# A helical minibinder against a Phycisphaerae Nudix hydrolase domain

The target is a Nudix hydrolase domain-containing protein from an unclassified member of the Phycisphaerae, and the starting design is a 79-residue binder with three helices.

Target sequence: MQTPVREGVVIVVVRDSRFLVIRRAAGILAGGAWCFVGGAIESGESQPAAAAREFHEEIGGRIRPIRKVWESCPSPTLKLHWWLAELNGEALRANPAEVAEFRWCTADEIERLEGLLPGNREFLTLLAQGELTL

Starting design: MSFEERVREEYEEMFRELKEEVKEHGLDEDAAFDLFNELAQLIFRKLEAEVYKSEEDYAILLDHYEERKRELKKFLAEQ

Modelled complex:
């Protein structure tokens, strides 16, 4: 295998029956696309530590990671660990280098976004079917 | 041609041209990465229909983007 497996976290924050989603900044890969907050796990970093770090880096808030709710493998070279987390009530501030905007959306609203990355759609489908529990 | 071969060819051509621009115009690190990201976004736009339909295709694109980004860092450090 010439490409090592990369591991990342995806952070699911729910408030008042709405999920936090972001639109990616123009200067990064897939700029303009919608997704949940997430990023790569660094060497020696635990999954909950990566979740808290990535959330803070991208939108400035602090979260309390609660538990892993799903593991997805989009390819042989990528594994994603999906974590439910609680926002600690701090004001959010998008990092414009990574996030163009953020939005609190119901699952139906997310399904209708233009440019939703496909793994995020699968998550919502599994949740609606009862295959995942938050 | 497979999606991976398309991505590889796009990045191969893009990176060759990028290195020429860096050398010809003496781009500093910030300008080189800005150009890299602009060109990478153009590659994404060419391939986005497949990326929105397939997580594997997105992961392939991401792998090449990150690999070339690391190579650009090495190239610039060697100047």
């Amino acid at each position: 295998m010439q490409t090592p497996v990369r591991e990342g976290v995806v952070i699911v924050v729910v408030r008042d029956s709405r999920f936090l989603v972001i639109r990616r900044a123009a200067g990064i890969l897939a700029g303009g696309a919608w997704c949940f907050v997430g990023g790569a796990i660094e060497s020696g970093e635990s999954q909950p530590a990566a979740a808290a770090r990535e959330f803070h880096e991208e939108i400035g808030g602090r979260i309390r990671p609660i538990r892993k709710v799903w593991e997805s493998c989009p390819s042989p070279t990528l594994k994603l660990h999906w974590w439910l987390a609680e926002l600690n009530g701090e004001a959010l501030r998008a990092n414009p280098a990574e996030v163009a905007e953020f939005r609190w959306c119901t699952a139906d609203e997310i399904e209708r976004l233009e440019g939703l990355l496909p793994g995020n759609r699968e998550f919502l489908t599994l949740l609606a079917q009862g295959e995942l529990t938050l | 041609m497979s999606f991976e071969e398309r991505v590889r060819e796009e990045y191969e051509e893009m990176f060759r041209e990028l290195k020429e621009e860096v050398k010809e115009h003496g781009l500093d690190e910030d300008a080189a990465f800005d150009l890299f990201n602009e060109l990478a976004q153009l590659i994404f736009r060419k391939l986005e229909a497949e990326v929105y339909k397939s997580e594997e295709d997105y992961a392939i694109l991401l792998d090449h983007y990150e690999e070339r980004k690391r190579e650009l860092k090495k190239f610039l450090a060697e100047q």

All structures and binding effects here are computed, and none is measured.

On the binder's helix 2, Gln41 and Arg45 hydrogen-bond to the backbone of target Gly31, Phe44 rests on target Ala30, and Tyr52 covers target Ala33, Gly115, Leu116 and Leu117. On helix 3, Leu61, Leu62 and Tyr65 gather around target Leu29, and Tyr58 meets target Leu117. Binder Glu55 lies against target Pro74, Pro118 and Gly119, while binder Asp63 forms a salt bridge with target Arg6 and a hydrogen bond with target Thr77.

Every substitution below is in the binder, and each design is built on, and compared with, the best design so far.

## Helix 2 and the target's Leu29 loop

Leu42 to Gln leaves predicted binding about the same. Neither side chain keeps a contact with the target, which may be why the added polarity matters so little. The starting design stays in place.

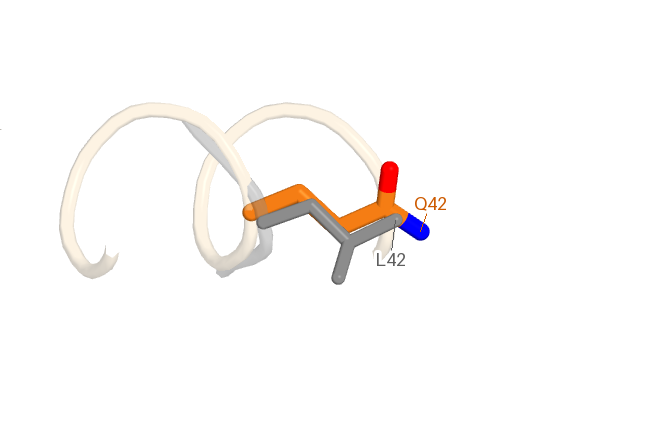
Leu42 to Gln, with no target residue near enough to draw; close-ups show old side chains in gray, new ones in orange and target residues in blue. Throughout, dashed lines are the polar contacts of just the one model drawn; the text follows the consensus of the predictions, so the two can differ.

Arg45 to Gln, Glu56 to Tyr and Leu62 to Tyr together underperform in silico and are dropped. The model cannot place this design reliably. Losing Arg45's hydrogen bond to target Gly31, or crowding the spot where Leu62 meets target Arg6 and Leu29, could each be responsible.

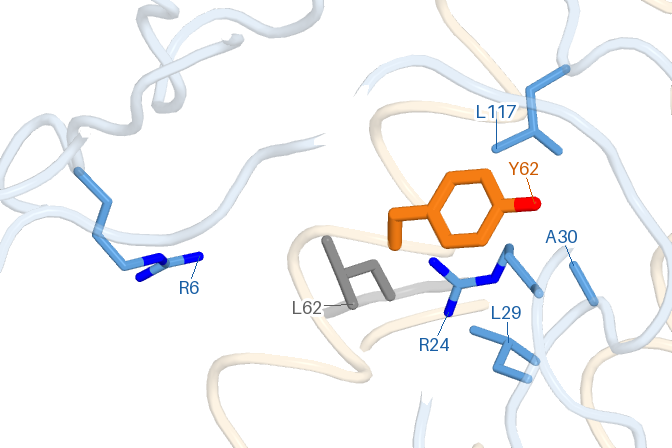
Leu62 to Tyr, with target Arg6, Arg24, Leu29, Ala30 and Leu117.

Phe44 to Glu is predicted to weaken binding, and the binder's position becomes uncertain. The ring lies on target Ala30, a nonpolar surface that probably offers a carboxylate nothing in return for shedding water. Phe44 stays.

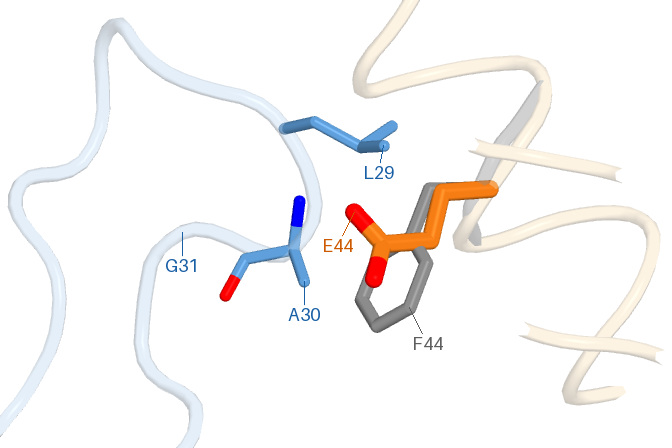
Phe44 to Glu, laid onto the earlier design's pose, with target Leu29, Ala30 and Gly31.

## The start of helix 3 and the target's prolines

With Glu55 to Met, Glu56 to Ala and Asp63 to Ser, predicted binding is weaker, and no dependable arrangement emerges. Met55 removes a negative charge near target Glu122, but Ser63 cannot keep the salt bridge to target Arg6. That loss is a plausible cause, though it is not isolated. The set is discarded.

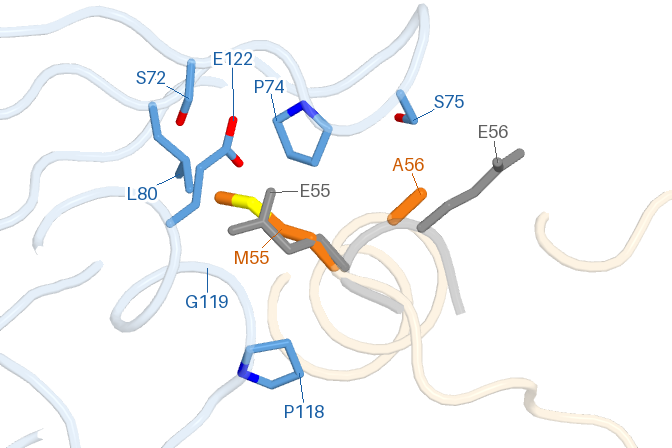
Glu55 to Met and Glu56 to Ala, with target Ser72, Pro74, Ser75, Leu80, Pro118, Gly119 and Glu122.

Ser54 to Val with Glu56 to Ile is predicted to diminish binding and is not kept. Ser54, in the loop before helix 3, only grazes target Pro118, and Glu56 does the same to target Pro74. The variant's placement is unclear, but branched, nonpolar side chains may sit poorly at this rim.

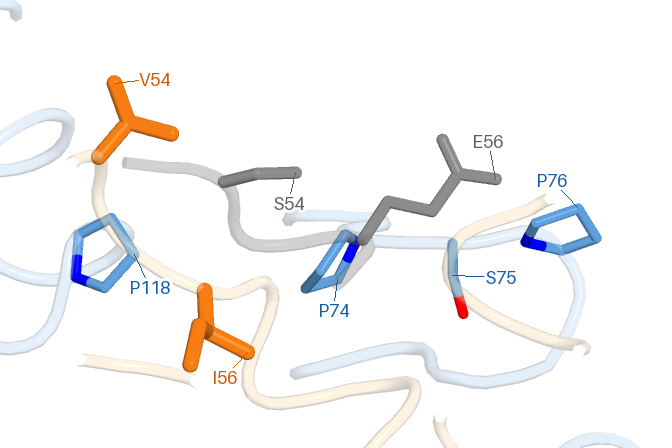
Ser54 to Val and Glu56 to Ile, laid onto the earlier design's pose, with target Pro74, Ser75, Pro76 and Pro118.

Glu56 to Arg outperforms the starting design in silico and becomes the best design so far. The light touch on target Pro74 now extends to Ser75 and Pro76. Arginine's reach, or the reversal of charge on an acidic binder, may help, but such faint contacts do not settle the reason.

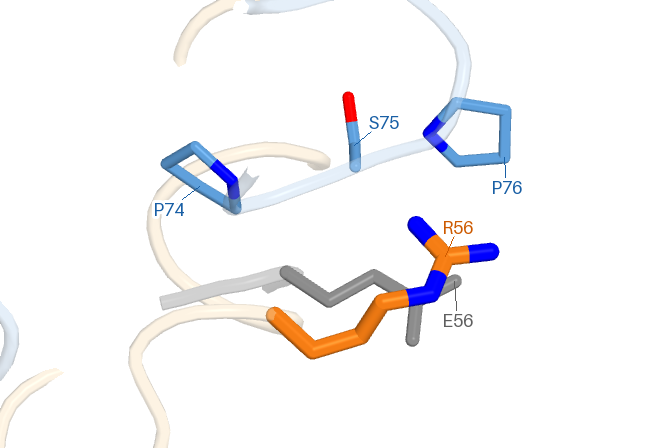
Glu56 to Arg, with target Pro74, Ser75 and Pro76.

## Contacts along helices 2 and 3

Combining Phe44 to Ile, Val51 to Met and Asp63 to Asn is predicted to weaken binding greatly, and leaves the binder without a well-defined position. Val51 only brushes target Pro118, so the likelier causes are the missing ring over target Ala30 and the missing charge opposite target Arg6. None of the three is retained.

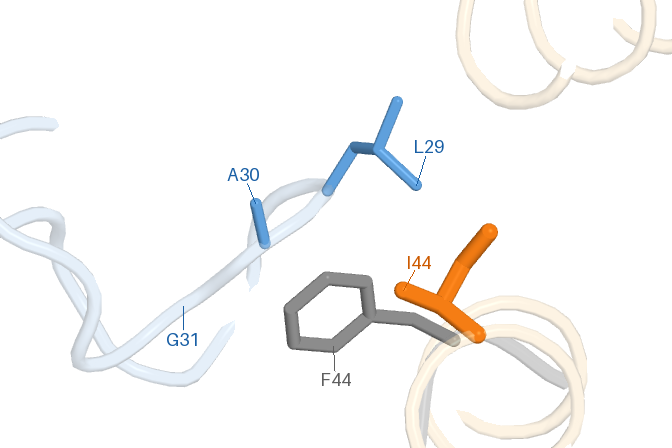
Phe44 to Ile, laid onto the earlier design's pose, with target Leu29, Ala30 and Gly31.

Asp30 to Lys, Gln41 to Asn and Glu55 to Asn are together predicted to boost binding, and all carry forward. Gln41 hydrogen-bonds to the backbone of target Ala30 and Gly31; the shorter Asn41 also bonds to that of Ala26 and Ile28, and lies against Leu29. An amide both donates and accepts hydrogen bonds, which suits exposed loop backbone.

Asn55 stays on target Pro74 and Pro118, bonds to the backbone of Gly119 and removes the like charge near Glu122. Binder Lys30, like the aspartate before it, has no lasting target contact, and binder Leu62 comes away from target Leu29. Both asparagines look useful, but their shares cannot be separated.

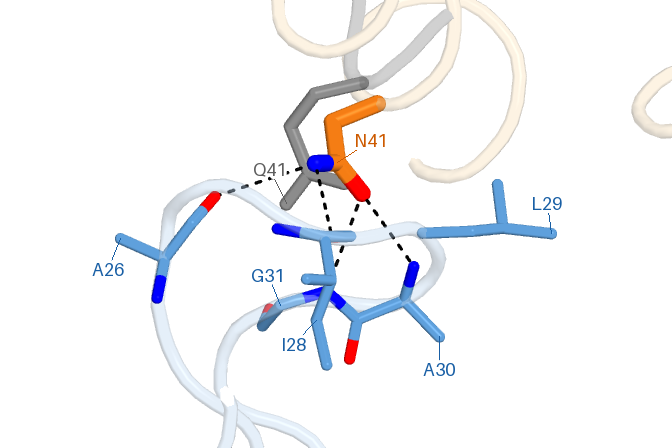
Gln41 to Asn, with target Ala26, Ile28, Leu29, Ala30 and Gly31.

## Helix 1 and the surroundings of the Leu29 loop

Glu4 to Ala makes no clear difference in silico and is not adopted. This helix 1 position has no regular partner on the target with either side chain.

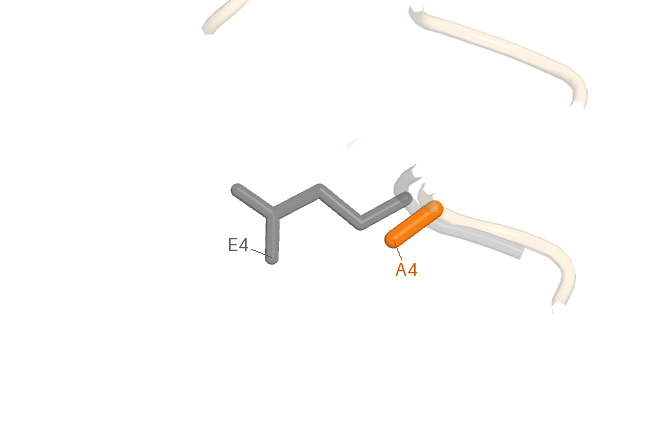
Glu4 to Ala, with no target residue close enough to show.

For Asn41 to Ser, Arg56 to Leu and Leu61 to Thr, predicted binding is much weaker, and the model finds no convincing fit. Serine is probably too short to reproduce Asn41's hydrogen bonds along the target loop. Arg56 only skims target Pro74 and Pro76, and Leu61 by now has no stable target contact, yet either change could contribute. All are rejected.

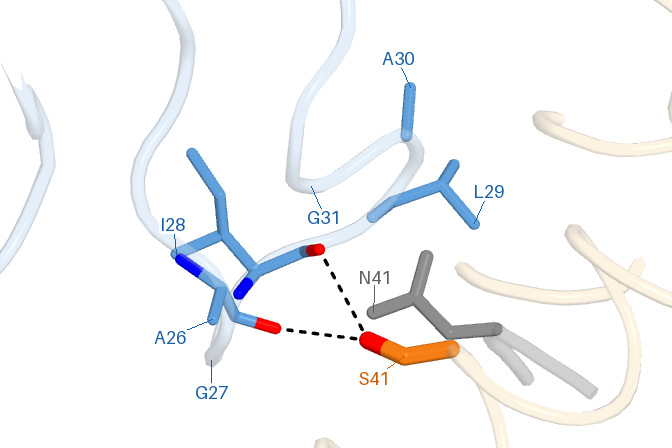
Asn41 to Ser, with target Ala26, Gly27, Ile28, Leu29, Ala30 and Gly31.

Phe36 to Leu, on helix 2, underperforms in silico, so Phe36 remains. Neither residue engages the target, and the contacts do not explain the result. The ring may support the binder's own fold.

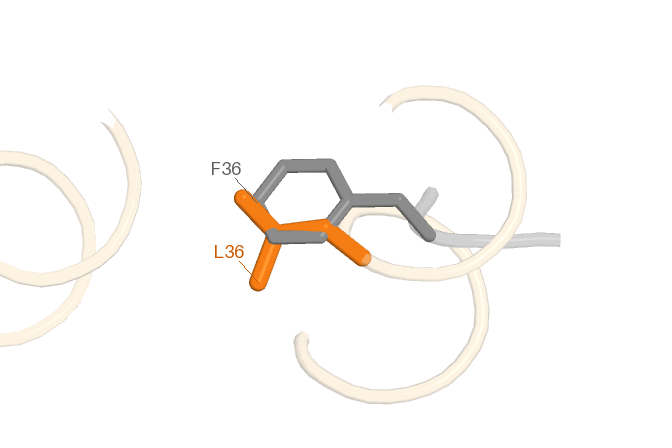
Phe36 to Leu, with no target residue within drawing range.

## Around the turn between helices 2 and 3

Val51 to Ile with Ala59 to Gly is predicted to strengthen binding, making this the best design so far. Ile51 grazes target Pro118 just as valine does. Ala59 presses on target Pro74, whereas Gly59 lightly meets Pro74 and Ser75. Removing the methyl group may let helix 3 settle against that loop, but neither substitution is tested alone.

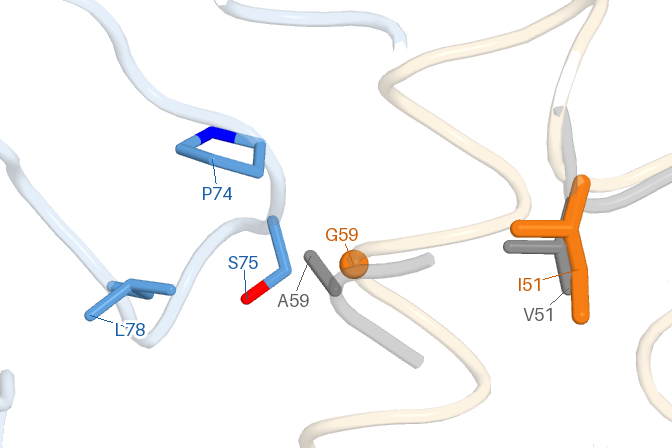
Ala59 to Gly and Val51 to Ile, with target Pro74, Ser75 and Leu78.

Tyr11 to Lys with Tyr52 to Thr underperforms by a wide margin in silico, with no trustworthy placement. Tyr11, on helix 1, is only at the fringe of target Leu29, while Tyr52 spreads across target Gly115, Leu116 and Leu117. Threonine probably cannot cover that patch, although the change at 11 may also matter. Both tyrosines stay.

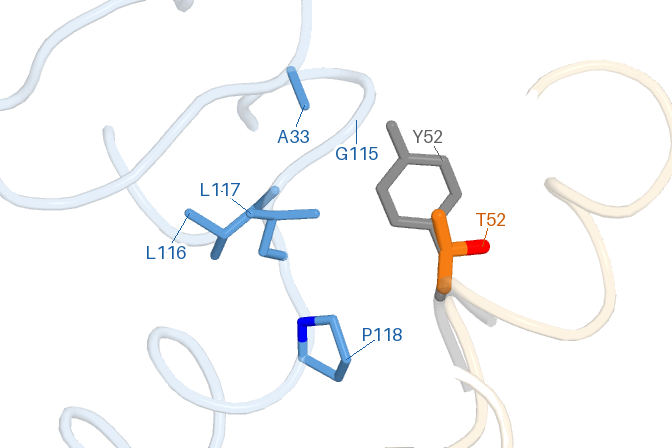
Tyr52 to Thr, with target Ala33, Gly115, Leu116, Leu117 and Pro118.

Ser54 to Asp is predicted to diminish binding sharply and is set aside. The faint contact with target Pro118 disappears and binder Asn55 leaves target Pro74, although binder Tyr52 gains a hydrogen bond to the backbone of target Gly115. Together with the earlier valine design, this suggests that the turn may depend on serine to position its neighbors.

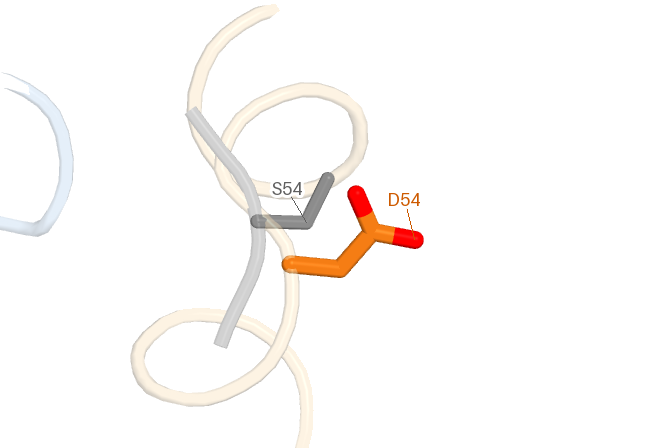
Ser54 to Asp, with no target residue near enough to appear.

## Along helix 2

After Phe44 to Leu, predicted binding is far weaker. Phenylalanine here spans target Ala30 and Leu117, while leucine meets Leu29 and Ala30 but no longer reaches Leu117. Binder Asn41 also loses its hydrogen bonds to target Ala26 and Gly31. Given the glutamate and isoleucine designs too, the position seems to need a broad ring as well as nonpolar character. Phe44 is kept.

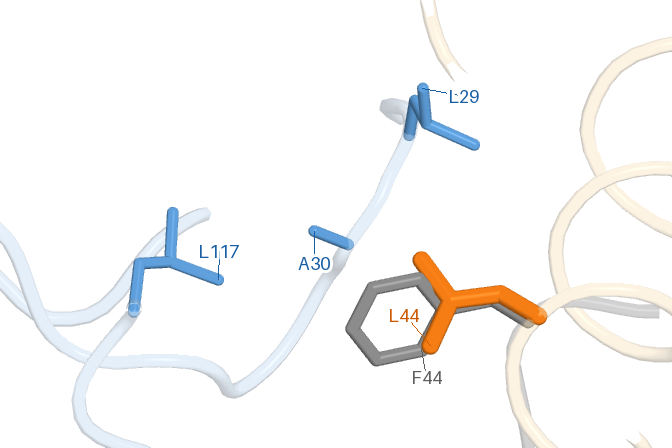
Phe44 to Leu, with target Leu29, Ala30 and Leu117.

Lys53 to Ala leaves predicted binding essentially unchanged and is not taken up. Although it adjoins Tyr52 at the end of helix 2, this position holds no contact with the target before or after.

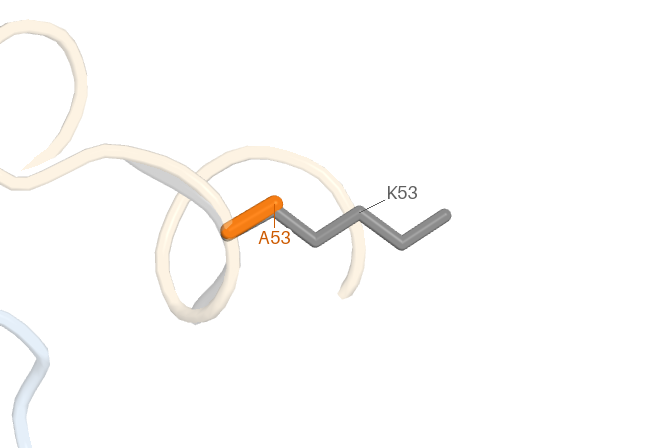
Lys53 to Ala, with no target residue close enough to draw.

Ala31 to Gly performs about as well in silico as the best design so far, which stands. Glycine tends to loosen a helix, but this binder position is out of steady contact with the target either way, and no cost shows.

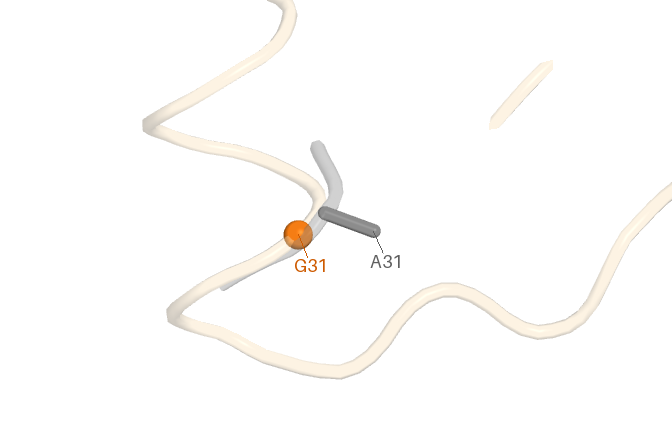
Binder Ala31 to Gly, with no target residue in range.

Ala40 to Ser is predicted to boost binding and is carried forward. Both side chains make only glancing contact with target Leu29, so the contacts leave the gain unexplained. The hydroxyl might subtly adjust the helix beside Asn41.

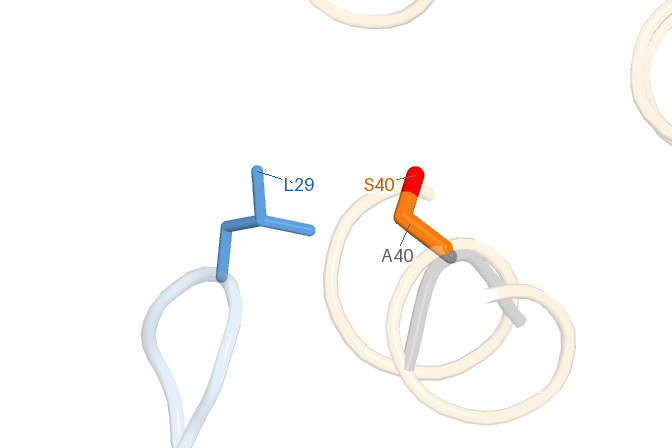
Ala40 to Ser, with target Leu29.

## The whole interface

The Ser40 design is the best overall. It far outperforms the starting design in silico, and its interface is modelled with confidence. It carries Lys30, Ser40, Asn41, Ile51, Asn55, Arg56 and Gly59.

Final design: MSFEERVREEYEEMFRELKEEVKEHGLDEKAAFDLFNELSNLIFRKLEAEIYKSNRDYGILLDHYEERKRELKKFLAEQ

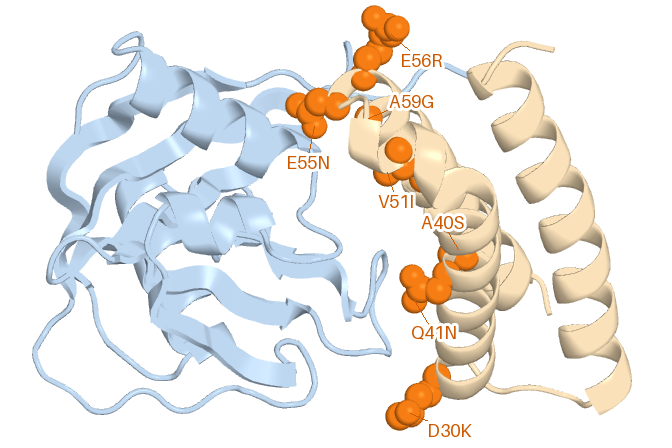
The final complex, with the target in pale blue, the binder in pale orange and side chains that differ from the start as orange spheres.

The predictions favor neutral amides facing the target's exposed backbone: binder Asn41 along target Ala26, Ile28, Ala30 and Gly31, and binder Asn55 at target Gly119, where an acid would lie near Glu122. They favor aromatic rings over the nonpolar surface, with binder Phe44 bridging target Ala30 and Leu117, and binder Tyr52 covering target Gly115 to Leu117. Binder Tyr58, on target Leu117 and Pro118, and binder Tyr65, on target Leu29, complete that cover, though neither is varied.

Target Arg6 appears to want an acidic partner. Binder Asp63 supplies the salt bridge and also hydrogen-bonds to target Ser75 and Thr77, while binder Glu66 lies against the arginine. At the binder's rim, the predictions favor Ser40, Ser54 and Arg56, along with Ile51 and Gly59 as a pair.

They argue against smaller or charged replacements for Phe44, an aspartate at 54 and a leucine at 36. On the weaker evidence of combined substitutions, they also discourage shrinking Asn41 or Tyr52, neutralizing Asp63 and placing nonpolar side chains at 56.